Side-chain preferences of a nanobody against Luteibacter MsrB

A lysine on a helix supplies the only positively charged side chain in the site considered here, on the peptide methionine sulfoxide reductase MsrB from Luteibacter. The site also includes a hydrophobic stretch of strand and a loop rich in proline, glycine and aspartate. All structures and outcomes described below are predictions from a model, and none comes from an experiment.

The target sequence is: MAADAPKPPQGGNVTLDCFAPDKKPLGSCVEARVVLTDEQWKAKLDGRSYYVTRHEGTEPPYTGPGWDRHDNGLYRCIGCDTALFDSATKFDSGTGWPSFWQPISKRNIVQTDDRSLMEDRTAVSCARCGSHLGHVFDDGPDPTGLRYCMNAVAMHFVPVPGVHITLS

The starting binder, a nanobody of 120 residues, is: DVQLVESGGGLVQPGGSLRLSCAASGDDISDFRMGWYRQAPGKQRELVATISSLGGTKYADSVKGRFTISRDNAKNTVYLQMNSLRPEDTAVYYCNALDYWGVLDTEEYWGQGTLVTVSS

Computed backbone of the complex, before any changes:
């Protein structure tokens, strides 16, 4: 029989850590979970983002927007704008996917065992809206030894605003 | 708040083996990166081995093939199995725990150390 469609996350609230666009920590924040129907998600997201985040898809390597970006800023969830990764933790993994050695906050993501295809993998999803983001691996760099291998289309990048001071 | 207590150090002859243990209390270390460091007299503290929260291990070149780090999260404990010991392995061995909260809050904990002496 056909598998059931993925269930949206339950309603209610979640405690996150919130960040301003310039990466300033805003402290703990309580946010309503984002619970939409599948059709509402399709309407909200473009096709690649929808496929990846709602149906656990993986974008092809070397194709995601900004996969090779190293500019200063934040990576936020494409579905709900929750802060996920600081550019300072991004590194070149050689895989063709954006890779990070830790999240901006453990509260903002959920890690779940994924035993599909006979491999033990740890899936990473957004704590607020349940969007699938990618997987975390144990072959990453110091200090954590972890590689958060993310789909670029599951996130959007918010650059830190520049400040030009030419005179005092 | 995490406390780390090492045990299993002692005097051993070259070629011998020891197993160090690091028992953690005060918090669950399942999400921590754990490690062993050592410091010989008059030398800088150096990394020996690490184990990530997902079980991935890394070793200093000087111990690779002889030492094995492992963790038992159910017992809140990390181990270092040391085989084929050499006089240059003589040092105080320290357990280290790194708790990641992202860029907001990263906490590091150290044990008091356990002495390993390899006497020729």
């Amino acid at each position: 029989m056909a598998a059931d469609a993925p269930k949206p996350p339950q309603g209610g609230n979640v405690t996150l850590d919130c960040f301003a666009p310039d990466k300033k920590p805003l402290g703990s924040c309580v946010e309503a979970r984002v619970v939409l129907t599948d059709e509402q998600w399709k309407a909200k997201l473009d096709g690649r983002s929808y496929y990846v985040t709602r149906h656990e898809g993986t974008e092809p390597p070397y194709t995601g927007p900004g996969w090779d970006r190293h500019d200063n800023g934040l990576y936020r969830c494409i579905g709900c704008d929750t802060a996920l990764f600081d550019s300072a933790t991004k590194f070149d993994s050689g895989t063709g996917w954006p890779s990070f050695w830790q999240p901006i906050s453990k509260r903002n993501i959920v890690q779940t065992d994924d035993r599909s295809l006979m491999e033990d993998r740890t899936a990473v999803s957004c704590a607020r809206c349940g969007s699938h983001l990618g997987h975390v691996f144990d072959d990453g760099p110091d200090p954590t030894g972890l590689r958060y291998c993310m789909n670029a289309v599951a996130m959007h990048f918010v650059p830190v605003p520049g400040v030009h001071i030419t005179l005092s | 708040d995490v406390q780390l207590v090492e045990s299993g150090g002692g005097l051993v002859q070259p070629g011998g083996s020891l197993r160090l243990s690091c028992a953690a209390s005060g918090d669950d270390i399942s999400d921590f990166r754990m490690g062993w460091y050592r410091q010989a007299p008059g030398k800088q503290r150096e990394l020996v081995a690490t184990i990530s929260s997902l079980g991935g291990t890394k070793y200093a070149d000087s111990v690779k093939g002889r030492f094995t780090i492992s963790r038992d999260n159910a017992k809140n404990t990390v181990y270092l199995q040391m085989n084929s010991l050499r006089p240059e392995d003589t040092a105080v061995y320290y357990c280290n725990a790194l708790d990641y909260w992202g860029v907001l809050d990263t906490e590091e904990y150290w044990g008091q150390g356990t002495l390993v002496t390899v006497s020729s």

Residues are numbered sequentially along each chain, not by an antibody scheme. Initially, the binder's CDR2 meets the target's strand and adjoining loop, while CDR3 reaches both that loop and the lysine, K106. Each design is made from, and compared with, the best one so far, called the baseline.

The first design replaces S with R at position 52 in CDR2, where the serine grazes target D138, T144, G145 and L146. Predicted affinity falls sharply. The model cannot place the binder with confidence, perhaps because arginine is too long to fit beside this loop.

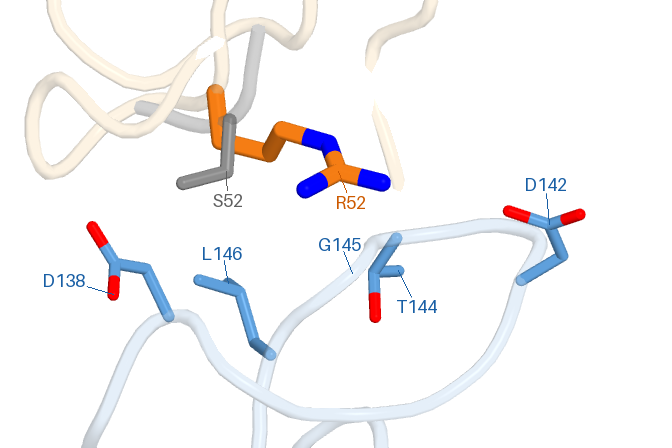
S to R at position 52 near target D138, T144, G145 and L146, with the old side chain gray, the new one orange and target residues blue. Throughout, dashed lines are the polar contacts of just the one model drawn; the text goes by what most predictions agree on, which may be fewer bonds.

The next replacement is Y to F at position 100 in CDR3. The tyrosine rests against target P143 and T144 and hydrogen-bonds to their backbone. This design is predicted to bind more tightly and becomes the baseline. Phenylalanine keeps the packing, suggesting that the ring matters more than the hydroxyl. Elsewhere, binder D31 gains a salt bridge to target K106, binder V103 meets target I104, and binder L98 leaves target P143.

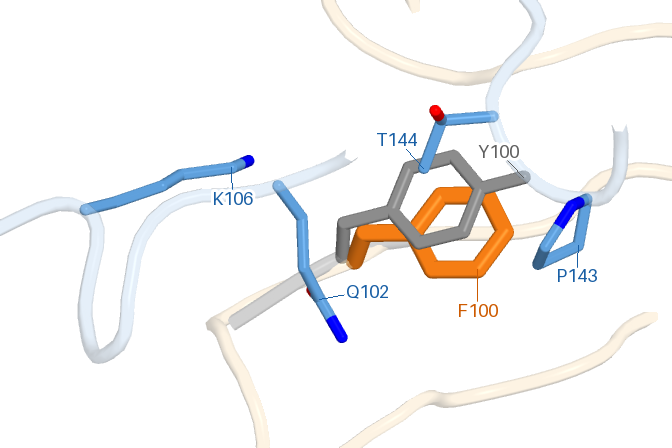
Y to F at position 100, beside target P143 and T144.

In CDR1, D to L at position 31 replaces the aspartate that now pairs with target K106. The binder is predicted to bind much more weakly. Leucine only brushes the lysine, and binder V103 loses a backbone hydrogen bond to target I104. The missing charge pair is the likely cause.

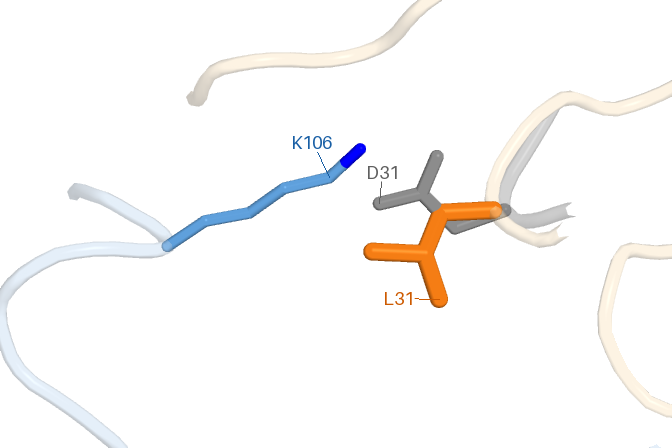
D to L at position 31, beside target K106.

L to F at position 54 alters a CDR2 residue nestled against target V136, F137 and L146. By the model, this design is far less likely to bind. No reliable pose emerges, so one can only infer that the hydrophobic patch accommodates leucine more readily than a larger, rigid ring.

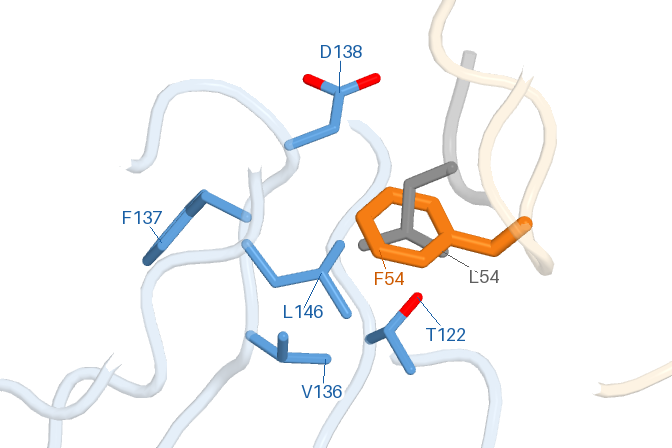
L to F at position 54, with target V136, F137 and L146.

R to P at position 33 changes a CDR1 residue in light contact with target P143 and T144. The replacement is predicted to diminish binding greatly, and the binder's placement becomes uncertain. Proline restricts the backbone and lacks an amide hydrogen, so it may distort the nanobody itself.

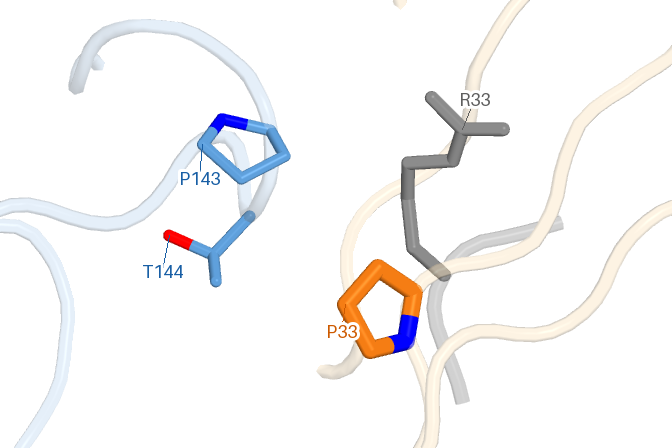
R to P at position 33, near target P143 and T144.

S to G at position 52 removes the side chain that skims target D138, T144 and L146. Predicted affinity falls. Glycine makes no lasting contact with the target, and its flexibility may also loosen CDR2.

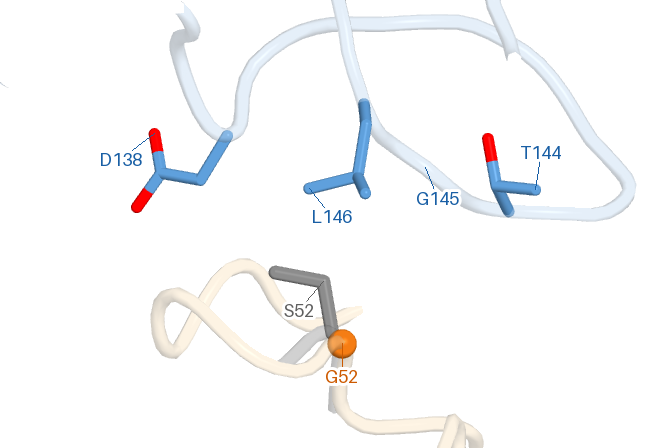
S to G at position 52, with target D138, T144 and L146.

The neighbouring serine, which just reaches target L146, is changed by S to N at position 53. Much weaker binding is predicted. Asparagine touches L146 equally lightly, while binder D31 loses its salt bridge to target K106. The local contacts do not explain the drop.

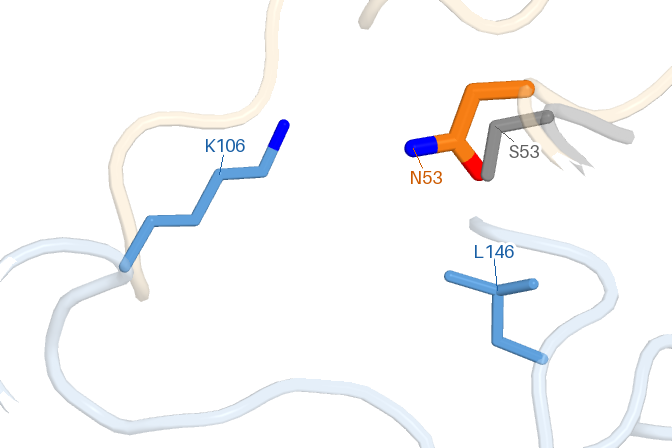
S to N at position 53, with target K106 and L146.

S to Y at position 53 puts an aromatic ring in place of the same marginal contact with target L146. The model finds binding far less likely and settles on no clear pose. As asparagine also fares poorly, this position may need a small residue.

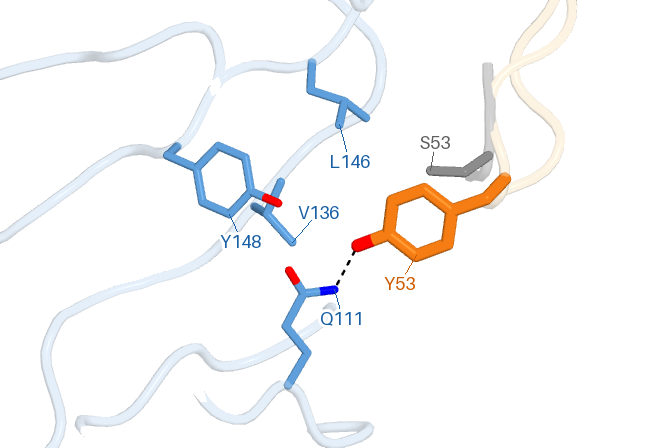
S to Y at position 53, near target V136, L146 and Y148.

D to K at position 31 reverses the charge of a residue salt-bridged to target K106. Predicted affinity drops steeply. The new lysine holds K106 only through a backbone hydrogen bond, and the two positive side chains probably repel.

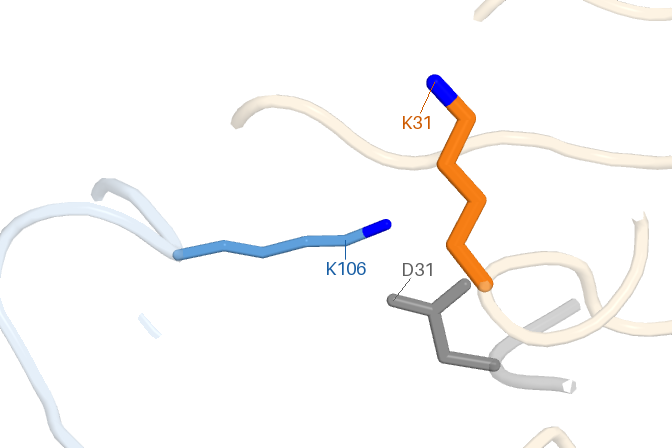
D to K at position 31, beside target K106.

One design combines L to E at position 54 with D to Y at position 99. The leucine lies against target V136, F137 and L146, and the CDR3 aspartate forms a salt bridge with target K106. Together they are predicted to diminish binding severely, leaving no trustworthy pose. A charge on the hydrophobic patch and a lost ion pair are both plausible causes.

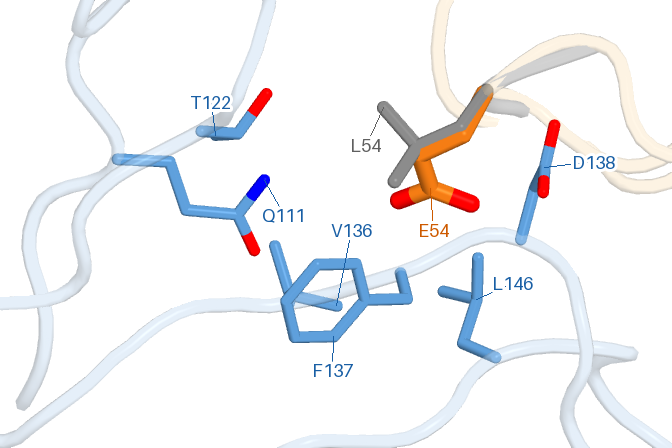
L to E at position 54, laid onto the earlier design's pose, near target V136, F137, D138 and L146.

Another pairs S to Y at position 53 with L to S at position 54, altering the light touch on target L146 and the packing against V136, F137 and L146. This binder is predicted to bind far more weakly. Its position on the target is unresolved. The tyrosine alone already carries a large penalty, so the effect of losing leucine cannot be separated.

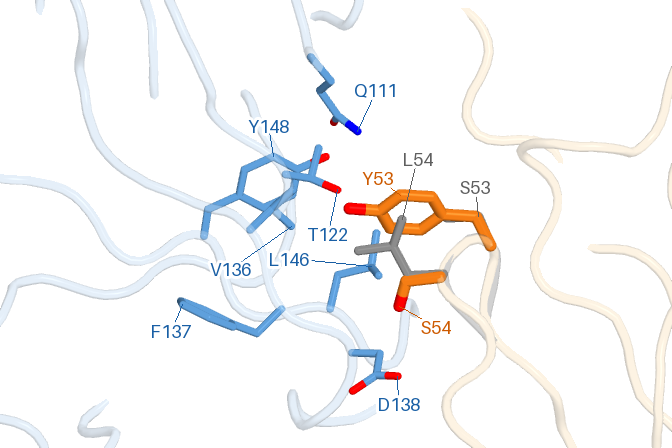
S to Y at position 53 and L to S at position 54, laid onto the earlier design's pose, near target V136, F137 and L146.

S to N at position 52 comes together with W to P at position 101 in CDR3. The serine grazes target D138, T144 and L146, while the tryptophan leans on target K106 and shares a backbone hydrogen bond with it. Predicted affinity rises, and both replacements enter the baseline. N52 hydrogen-bonds to the backbone of target D138 and G145 and sits against L146, and P101 keeps the backbone bond to K106. Binder D31 gains a backbone hydrogen bond to K106, while binder G56 loses its own to D138. Asparagine may have just the reach to bridge the loop, but neither replacement can be credited alone.

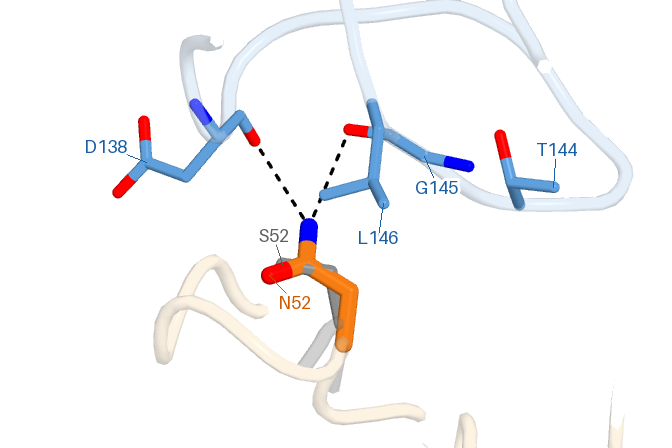
S to N at position 52, with target D138, G145 and L146.

Further along CDR3, L to G at position 104 removes a side chain resting on target P25. The replacement is predicted to boost binding and is carried forward. Glycine has no persistent target contact, so the contacts do not explain the gain, although a more pliable CDR3 might settle more easily.

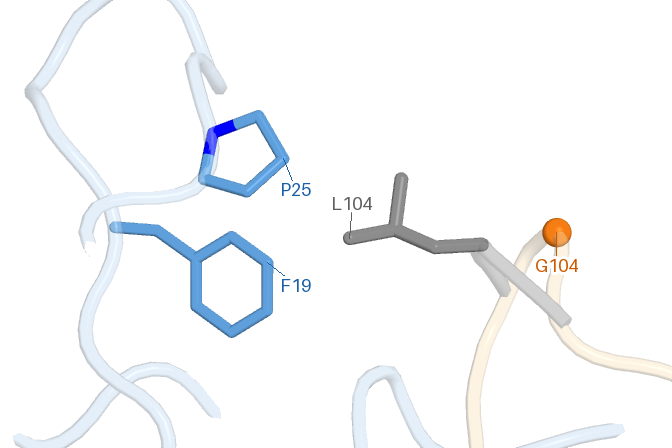
L to G at position 104, near target F19 and P25.

F to I at position 100 exchanges the ring lying on target P143 and T144 for a branched aliphatic group. The design is much less likely to bind, by the model. Isoleucine still meets both residues and adds a backbone hydrogen bond to target Q102, and binder V103 reaches target F19. However, binder P101 loses its backbone bond to target K106, suggesting that branching close to the backbone shifts CDR3.

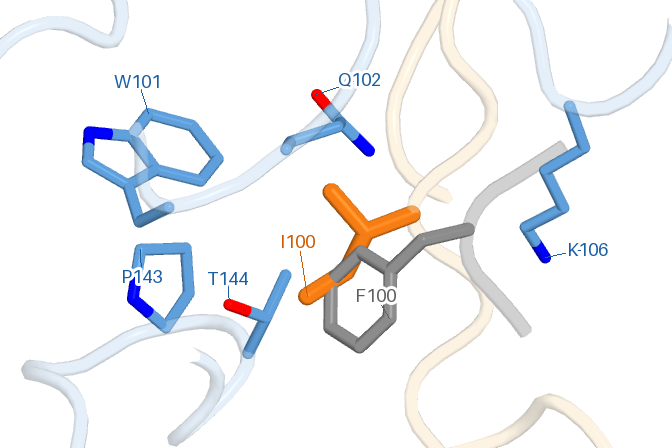
F to I at position 100, with target Q102, K106, P143 and T144.

L to K at position 54 is combined with D to Y at position 99. The leucine contacts target V136, F137, D138 and L146, and the aspartate pairs with target K106. Predicted affinity falls. K54 hydrogen-bonds to target T122 and keeps all the packing except that with V136, while Y99 lies against K106 without a salt bridge. Lysine's long hydrocarbon stem may partly imitate leucine, but either replacement could account for the loss.

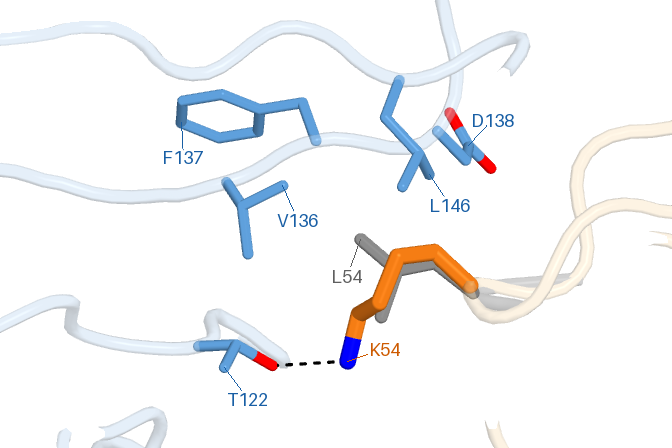
L to K at position 54, with target T122, F137, D138 and L146.

N to H at position 52 replaces the amide that links the backbone of target D138 and G145 and touches L146. The binder is predicted to bind much more weakly. Histidine instead bonds to the backbone of target T144 and presses on G145, while binder G56 regains its bond to D138. The ring seems unable to reproduce asparagine's bridging geometry.

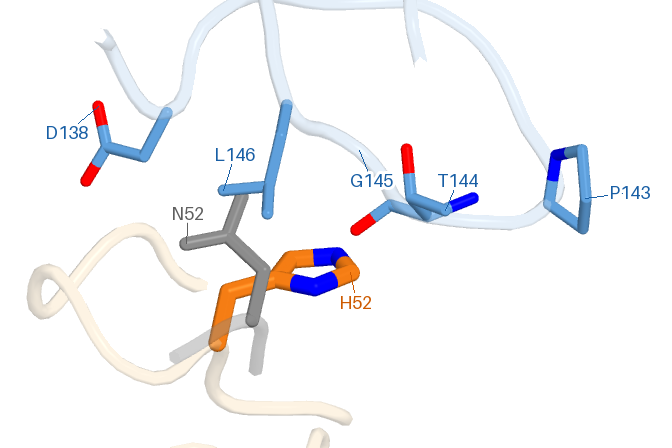
N to H at position 52, with target D138, T144 and G145.

D to F at position 31 replaces the aspartate that both touches target K106 and pairs with its charge. This is predicted to diminish binding. Only a backbone hydrogen bond to K106 remains and, as with leucine and lysine here, the lost salt bridge is the probable reason.

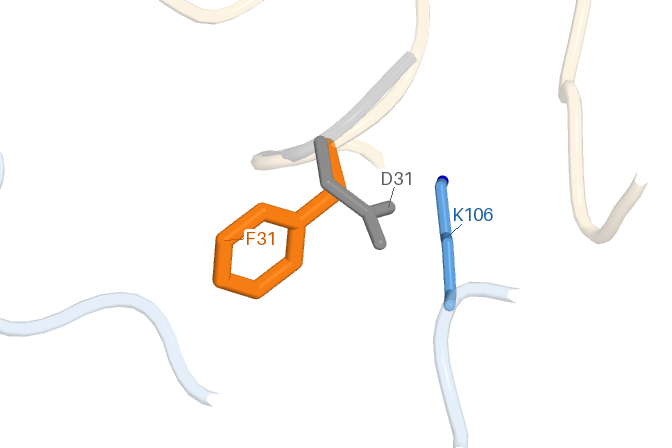
D to F at position 31, beside target K106.

The best design overall carries S to N at position 52, Y to F at position 100, W to P at position 101 and L to G at position 104. It is predicted to bind far more tightly than the starting nanobody, and its interface is modelled with confidence.

Its sequence is: DVQLVESGGGLVQPGGSLRLSCAASGDDISDFRMGWYRQAPGKQRELVATINSLGGTKYADSVKGRFTISRDNAKNTVYLQMNSLRPEDTAVYYCNALDFPGVGDTEEYWGQGTLVTVSS

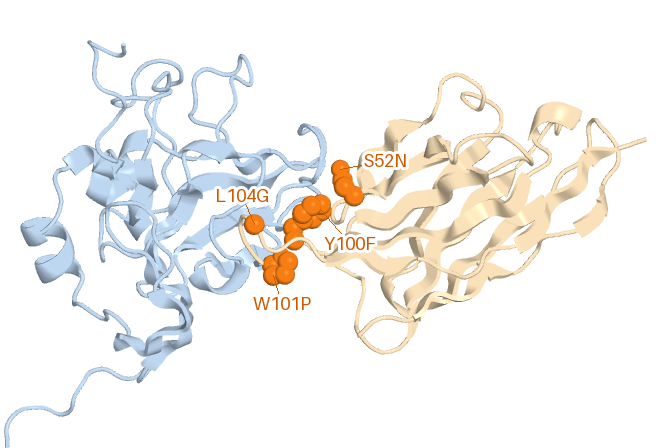
The whole final complex, with the target pale blue, the binder pale orange and the side chains that differ from the start as orange spheres.

Against this target, the predictions favor a binder that offers K106 acidic partners, here D31 and D99, with the evidence clearest for D31. Along the target's strand and loop, they favor leucine at binder position 54 against V136, F137 and L146, a compact amide at position 52 to bridge the loop backbone, and a phenyl ring at position 100 over P143 and T144. Binder K58 adds a salt bridge to target D142, though it is never varied. Binder residues 101 to 103 hold target K106, Q102 and I104 through backbone hydrogen bonds, and glycine is preferred to leucine at binder position 104. The predictions argue against removing the binder's negative charge at position 31, placing proline at 33, introducing bulky residues at 52 to 54, stripping position 52 to glycine, or trading the ring at 100 for isoleucine.